Side-chain recognition between a minibinder and a formyltransferase

An arginine stands among the leucines and valines of a helical surface on phosphoribosylglycinamide formyltransferase 1 from Geobacteraceae, offering a partner both a charge to pair with and an aliphatic stem to lie against. This surface was the site for a series of variants of a 90-residue, three-helix minibinder. All structures and effects on binding were computed with a model, and none was measured.

Target sequence: MSTLSVVMVVSSDPSDIYFANQLARRLGAAAVVMEDQQVPVPMAKRVAKLGQKLLRPWEIPGLLRERRIVAEHVRRSSAIDRAGFGDDGYRLQLPDSCRVIRVSGKNSVNLPATVAAVRELAPDLLLLCGCSIVKQELLSVPRLGALNLHGGLAQKYRGVWTTLWAVVNREPEYVGATVHFVSAGIDDGDIIFQGRPGIEAGDDPESLYVKVVKLGVEMMVAAVGSLASGEVRRYRLEERGELYLSRMVTPAVLEKAWLAIEDGVIPAYLAAKNERDQPVVACMRGYFSP

Starting binder: MSRFSNLENFDDDDEEIMIIASMSEEEQKEYFDEAVEKFDKNFEEKLKNAKGEKEREKILKQYKKYSEDFKETIALDVELVKYYKENYGN

Predicted structure:
């Protein structure tokens, strides 16, 4: 059984650094392409924005309310991420043989120079987590295609922040991960594995997300192993879940997620677990049990 | 996947935090000090130009009402900038 050559394509987020470190350790990697998705805003635009705030002081109380929500979310989530991911979420710890290709800006994974660098490595697979949508120029490079770790069950939840959205919608039974082949659509390619983390009474939106990422790493290792052995099973996505876009996560949505926890959404799920799990398990494909 | 990369796709205020985070510590301090100074100067100019005691009282009431909220907003922005530098600075 031959070892497959992989290139990983990730963002700079703690979950993605964890993904990269774990998979490089478990599978080896020729390279990690790390996409910093930030684009600087010109200083002239910043000066104009400040002047606007000075002219409309009655908007400041609303701004403060939103800032308090975001700041509290960031404080809680960063503490949970640090405890859950450890050093593996905050520092790339790759062998010297693994190249690090840092790119900046939205869609920079698709720039000709990035594609050329990856093509030179001649990978068997791309493994994706949290990066920009990979377009055909890069998707065509790996011999066997690309696999994506999606933080949701694609039949119900597609897009980003899908663990948070499952909590907002009060259906934590749909918290899970999907490893799938990449297609032209968003999170709609053929499924290899799906799994759900163990949900515990003290969980919150971020502890669930940490569990989803850790489960996803295990599923990705298994998926690569199945491809290497030639025994991969693929399942067509028959129902496309609701698509959640990053701009939909407003301060109000963040507040709603944490209020759902305070309202007891997790204990309520656990009390009805057997009943609520039945339709979820019935729709899942490639069920992964670690 | 990460909620912090999704903050970049909020409105211009979220982008402002990320841009400030890219500045040196000296530039950040200057930016925030200037914001507070401009806020205070704006109300000082309004007081200078006030026509009579009623308008002066209205301006002072407005300043009192919004000043604490503005300064707390700045303090939270400083905290968010520090968080981003600690978690996305490598």
């Amino acid at each position: 059984m031959s070892t497959l050559s992989v290139v990983m394509v990730v963002s700079s987020d703690p979950s993605d650094i964890y993904f990269a470190n774990q998979l490089a350790r478990r599978l080896g990697a020729a390279a990690v392409v790390m996409e910093d998705q930030q684009v600087p805003v010109p200083m002239a635009k910043r000066v104009a924005k400040l002047g606007q705030k000075l002219l409309r002081p009655w908007e400041i109380p609303g701004l403060l309310r939103e800032r308090r929500i975001v700041a509290e979310h960031v404080r809680r989530s960063s503490a949970i991420d640090r405890a859950g991911f450890g050093d593996d979420g905050y520092r790339l710890q790759l062998p010297d043989s693994c190249r690090v290709i840092r790119v900046s800006g939205k869609n920079s994974v698709n720039l000709p120079a990035t594609v050329a660098a990856v093509r030179e490595l001649a990978p068997d697979l791309l493994l994706l987590c949290g990066c920009s949508i990979v377009k055909q120029e890069l998707l065509s490079v790996p011999r066997l295609g690309a696999l994506n770790l999606h933080g949701g069950l694609a039949q119900k939840y597609r897009g980003v922040w899908t663990t948070l959205w499952a909590v907002v919608n009060r259906e934590p039974e749909y918290v899970g991960a999907t490893v799938h082949f990449v297609s032209a659509g968003i999170d709609d390619g053929d499924i290899i594995f799906q799994g759900r983390p163990g949900i515990e009474a003290g969980d919150d939106p971020e502890s669930l997300y940490v569990k989803v990422v850790k489960l996803g790493v295990e599923m990705m290792v298994a998926a690569v192993g199945s491809l290497a052995s030639g025994e991969v099973r693929r399942y067509r996505l028959e129902e496309r879940g609701e698509l959640y876009l990053s701009r939909m996560v407003t301060p109000a949505v963040l507040e709603k997620a944490w209020l759902a926890i305070e309202d007891g959404v997790i204990p309520a799920y656990l009390a009805a677990k057997n009943e609520r799990d039945q339709p979820v398990v019935a729709c899942m494909r490639g069920y992964f049990s670690p | 996947m990460s909620r912090f990369s999704n903050l970049e796709n909020f409105d211009d205020d979220d982008e402002e935090i990320m841009i400030i985070a890219s500045m040196s510590e000296e530039e950040q301090k200057e930016y925030f000090d200037e914001a507070v100074e401009k806020f205070d100067k704006n109300f000082e100019e309004k007081l200078k130009n006030a026509k009579g005691e009623k308008e002066r009282e209205k301006i002072l009431k407005q300043y009192k009402k919004y000043s604490e909220d503005f300064k707390e907003t700045i303090a939270l922005d400083v905290e968010l900038v520090k968080y981003y530098k600690e978690n996305y600075g490598n």

The arginine, target R67, initially paired with D77 in the binder's third helix, which ran along the target from P57 to S78. The second helix set F39 against target L54 and I60, and the first directed D13 and E16 toward target K53. This design served as the first lead, and all mutations were in the binder.

(1) S to D at position 2, with D to L at position 69, left predicted binding unchanged. In the N-terminal loop, residue 2 gave up its hydrogen bond to target D13. In the third helix, L69 kept the contact with target L64 and added P61. A loss and a gain may have cancelled, and neither mutation was kept.

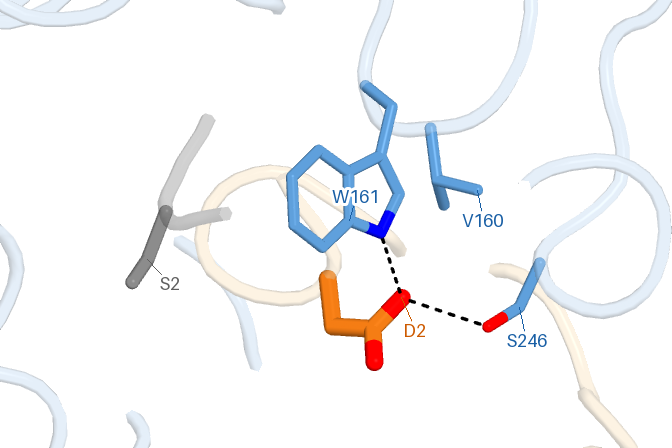
S to D at position 2 near target V160, W161 and S246, with the old binder overlaid on the new pose, the old side chain gray, the new one orange and target residues blue. Only one of the repeated predictions is pictured each time, with dashes for its possible hydrogen bonds; the text goes by what most predictions agree on, which may be fewer bonds.

(2) E to D at position 8 and N to D at position 9 made no appreciable difference to predicted binding. Loop residue 8, previously without a steady partner, met target S132, while residue 9 exchanged a marginal contact with target R247 for one with N107. The binder shifted, and its N42 lost a hydrogen bond to the backbone of target L54. The starting design remained the lead.

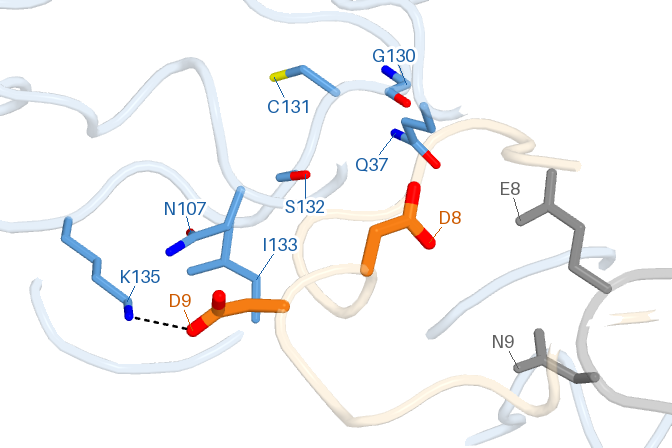
E to D at position 8 and N to D at position 9 near target N107 and S132, with the old binder overlaid on the new pose.

(3) With D to F at position 13 and D to M at position 69, the mutant was far more likely to bind, by the model. Residue 13, in the first helix, traded a salt bridge with target K53 for packing against R67 and V70. M69 covered target P61 as well as L64, and the pose shifted. Both mutations replaced a carboxylate with a nonpolar group, which plausibly suited these largely aliphatic surfaces, but neither was tested alone. This mutant became the current lead.

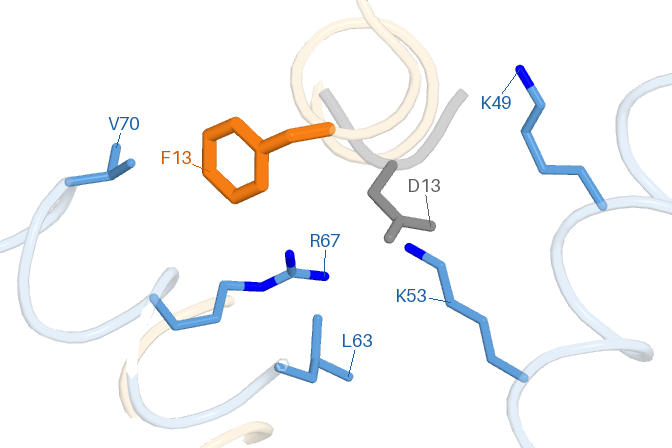
D to F at position 13, with target K53, L63, R67 and V70.

(4) Predicted binding was unchanged by N to I at position 90. The binder's last residue had grazed target Y90 and R102, and as isoleucine it rested on Q38. A contact at a probably mobile chain end may count for little, and the mutation was dropped.

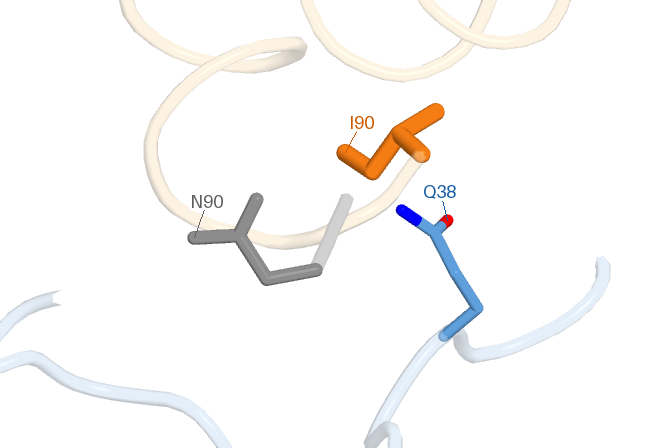
N to I at position 90 near target Q38, with the old binder overlaid on the new pose.

(5) The mutant carrying R to D at position 3 and N to T at position 42 was about as likely to bind as the current lead, by the model. R3 had formed salt bridges with target D81 and E206 and lain against W161 and Y209, whereas D3 had no lasting partner. Residue 42, in the second helix, was peripheral in both forms. As the pose shifted, binder F4 found target I186 and L243, and binder L7 found L245, perhaps in compensation. The pair was not retained.

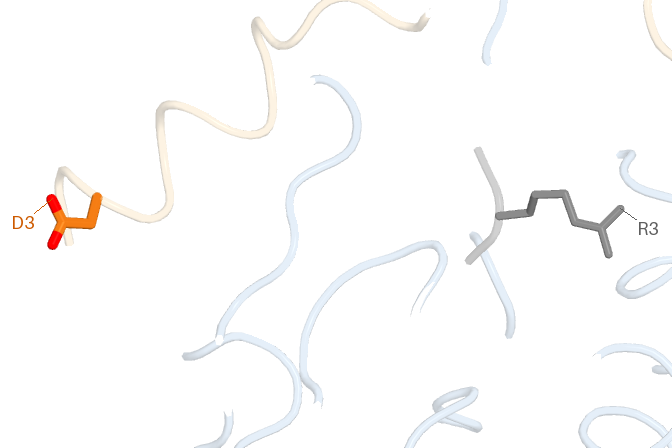
R to D at position 3, with the old binder overlaid on the new pose and no target residue near enough to draw.

(6) F to I at position 4 left predicted binding where it was. The phenylalanine had only brushed target Q37, and the isoleucine made similarly faint contacts with D13, Q37, G130 and W161. Neither side chain appeared to anchor the loop in this pose, and the current lead stood.

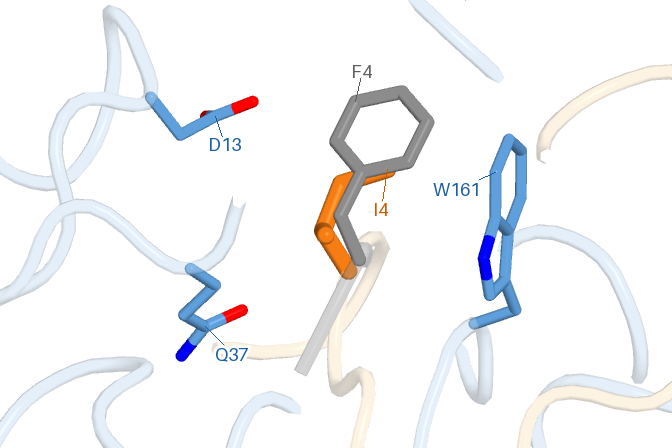
F to I at position 4, with target D13, Q37 and W161.

(7) F to V at position 70 improved predicted binding. This third-helix residue had touched target L54 and I60, and the valine kept only L54, so its own contacts did not explain the gain. Elsewhere, binder Y66 left target W58, but binder Y31 reached A48, and binder E16 and S22 formed hydrogen bonds with the target's L50 backbone and R46, respectively. The smaller side chain may have let the neighbouring helices settle against the target. The mutation was carried forward.

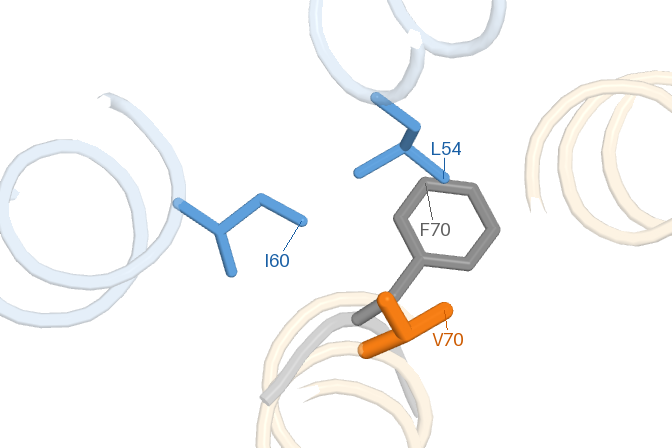
F to V at position 70, with target L54 and I60.

(8) After S to I at position 2 and L to Q at position 80, predicted binding was much the same. Residue 2 stayed at the fringe, near target W161. In the third helix, L80 had spanned target V70, A71 and V74, while the polar Q80 held only V74. The thinner packing was apparently tolerated, but the mutant was set aside.

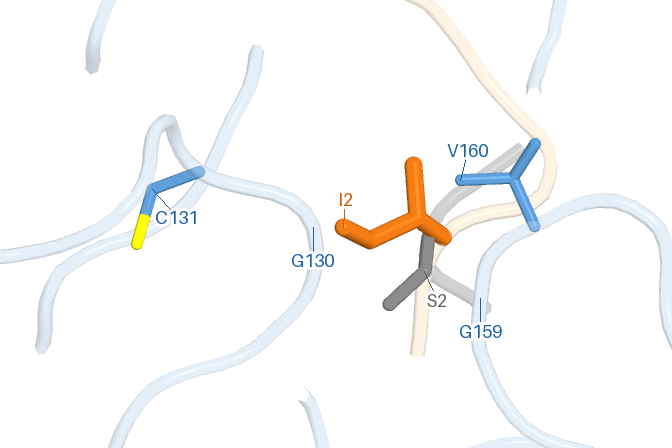
S to I at position 2, with target G130, C131, G159 and V160.

(9) Combining I to M at position 19 with T to I at position 73 made the design more likely to bind, by the model. Residue 19, in the first helix, kept target V41 and R46 as partners. Residue 73, in the third, went from target L63 and R67 to L63 and L64. Replacing a hydroxyl with hydrocarbon beside two leucines was a reasonable source of the gain, although the methionine could also have contributed. Both entered the current lead.

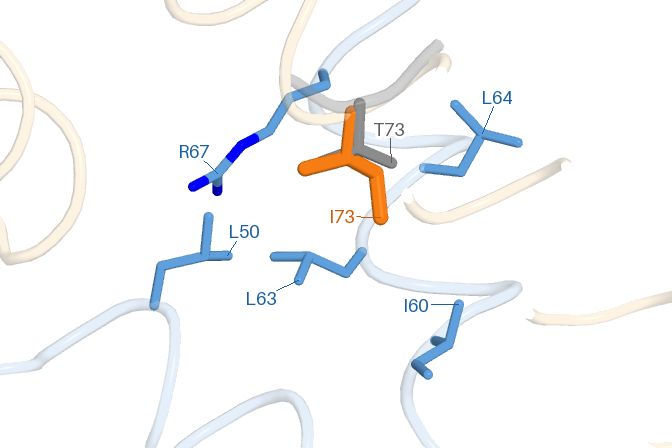
T to I at position 73, with target L50, I60, L63, L64 and R67.

(10) N to K at position 87 had no clear effect on predicted binding. Near the end of the third helix, a hydrogen bond to target R82 gave way to packing against P14. The exchange seemed an even one, and the current lead kept its asparagine.

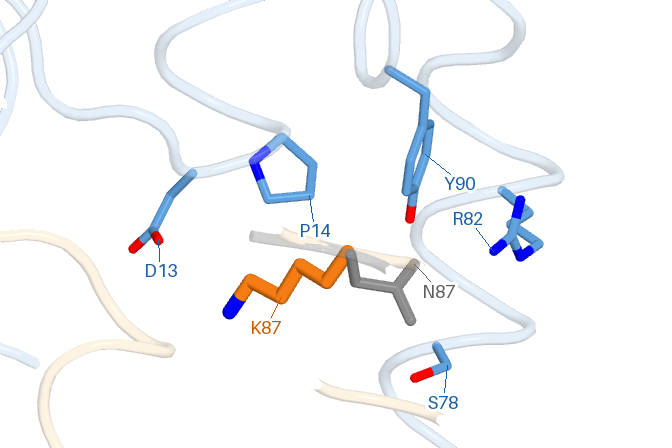
N to K at position 87, with target P14, R82 and Y90.

(11) Predicted binding held steady with R to N at position 3 and S to E at position 5. N3 still lay against target W161 but lacked the arginine's backbone hydrogen bonds and its salt bridges to target D81 and E206. Residue 5 remained loosely associated with target Q37 and V160. As in mutant 5, the loop's ion pairs appeared dispensable. Neither mutation was adopted.

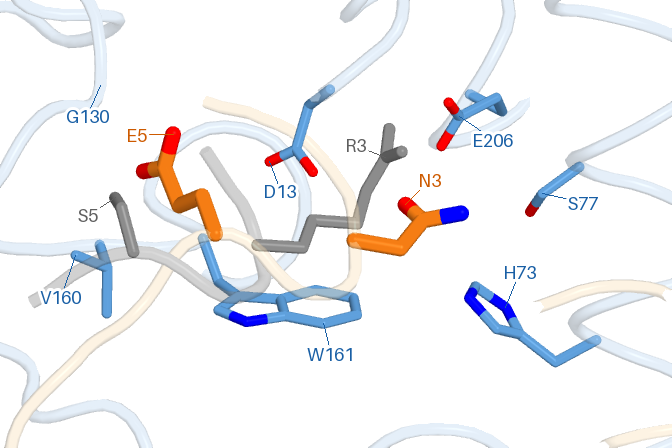
R to N at position 3 and S to E at position 5, with target D13, V160, W161 and E206.

(12) R to D at position 3, D to I at position 14, F to M at position 43 and N to K at position 87 together improved predicted binding. D3 released the arginine's contacts, and I14 skimmed target Q38 where the aspartate had no steady partner. M43 lay on target P57 as the phenylalanine had, and K87 again exchanged target R82 for P14. In the shifted pose, binder M1 left target L149 to G151, binder F10 gained target V70 and H73, and binder E8 paired with K53. The mutations at positions 3 and 87 had appeared in neutral mutants before, so the gain may have come from the other two or from the combined repositioning. All four were carried forward.

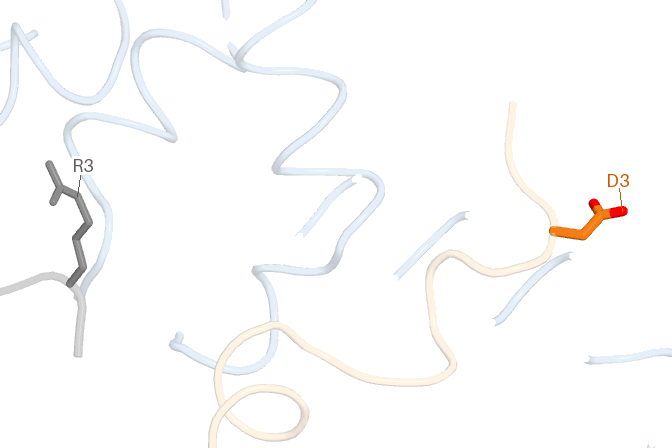
R to D at position 3, with the old binder overlaid on the new pose and no target residue within drawing range.

(13) M to V at position 19 left the design no more or less likely to bind, by the model. Glancing contacts with target P40, V41 and M43 were replaced by packing against R46, while binder E16 lost its salt bridge to target R67. These changes may have balanced, and methionine was retained.

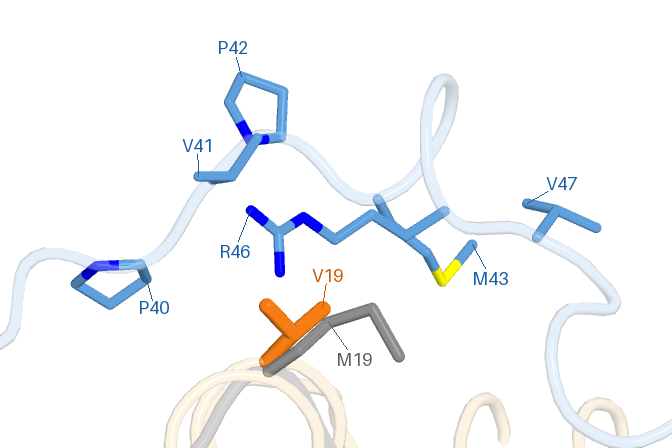
M to V at position 19, with target P40, V41, M43 and R46.

(14) A mutant with S to L at position 2, M to K at positions 18 and 19, and A to S at position 35 showed unchanged predicted binding. Residue 2 still had no steady contact. K18 kept target Q38 and added a backbone hydrogen bond to it, and K19 settled on target V41. In the second helix, S35 stayed on target L50 and bonded to the backbone of G51. Binder E16, however, lost its salt bridges to target K53 and R67, possibly offsetting these additions. The current lead was kept.

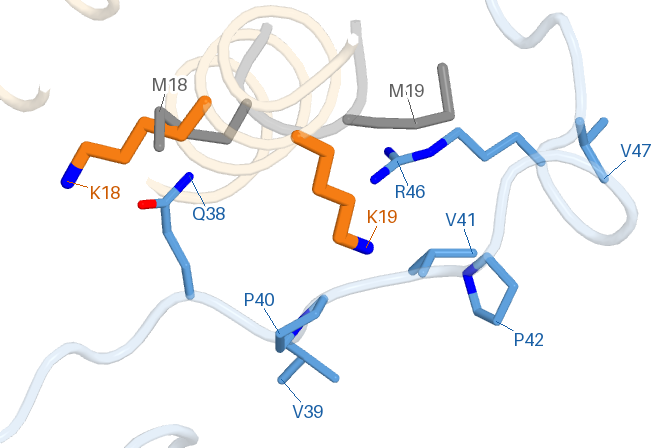
M to K at positions 18 and 19, with target Q38, P40, V41 and R46.

(15) E to D at position 16, with M to K at position 19, did not move predicted binding. The shorter acid paired with target K49 in place of K53 and R67, and K19 again rested on target V41. This cluster of basic target residues seemed to offer an acid alternative partners. The mutations were not taken up.

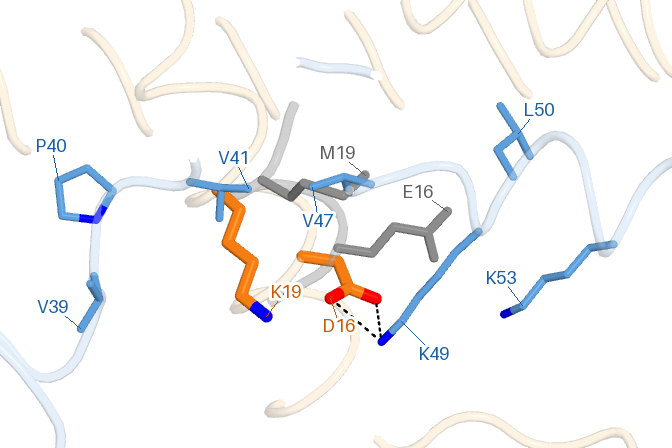
E to D at position 16 and M to K at position 19, with target V41, K49 and K53.

The best design overall was mutant 12, whose predicted binding was greatly improved over the start and whose interface was modelled with confidence. It differed from the start in carrying D3, F13, I14, M19, M43, M69, V70, I73 and K87.

Final binder: MSDFSNLENFDDFIEEIMMIASMSEEEQKEYFDEAVEKFDKNMEEKLKNAKGEKEREKILKQYKKYSEMVKEIIALDVELVKYYKEKYGN

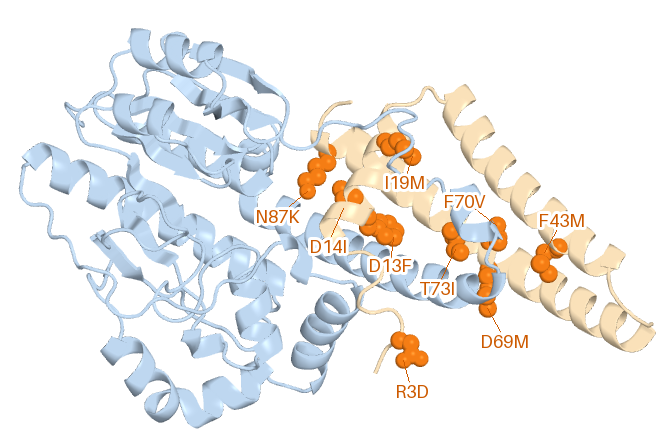
The final complex, with the target pale blue, the binder pale orange and the side chains that differ from the start as orange spheres.

The predictions favored a nonpolar face fitted to the target's helices. Aromatic residues at binder positions 10 and 13 covered target V70 and its neighbours, while M69 and I73 met the stretch from target I60 to L64. Binder Y31, F39 and Y66, never varied, extended this face over target L50, L54 and P57. Size also mattered, since valine was preferred to phenylalanine at binder position 70. Around this core, acids at binder positions 8, 16, 72, 77 and 79 paired with target K53, R67, R68 and R75. No mutant plainly reduced predicted binding, so the features to avoid were inferred from those replaced: acids at both 13 and 69, a bulky ring at 70 and possibly a hydroxyl at 73. Mutations confined to the chain ends or to position 19 brought no predicted advantage.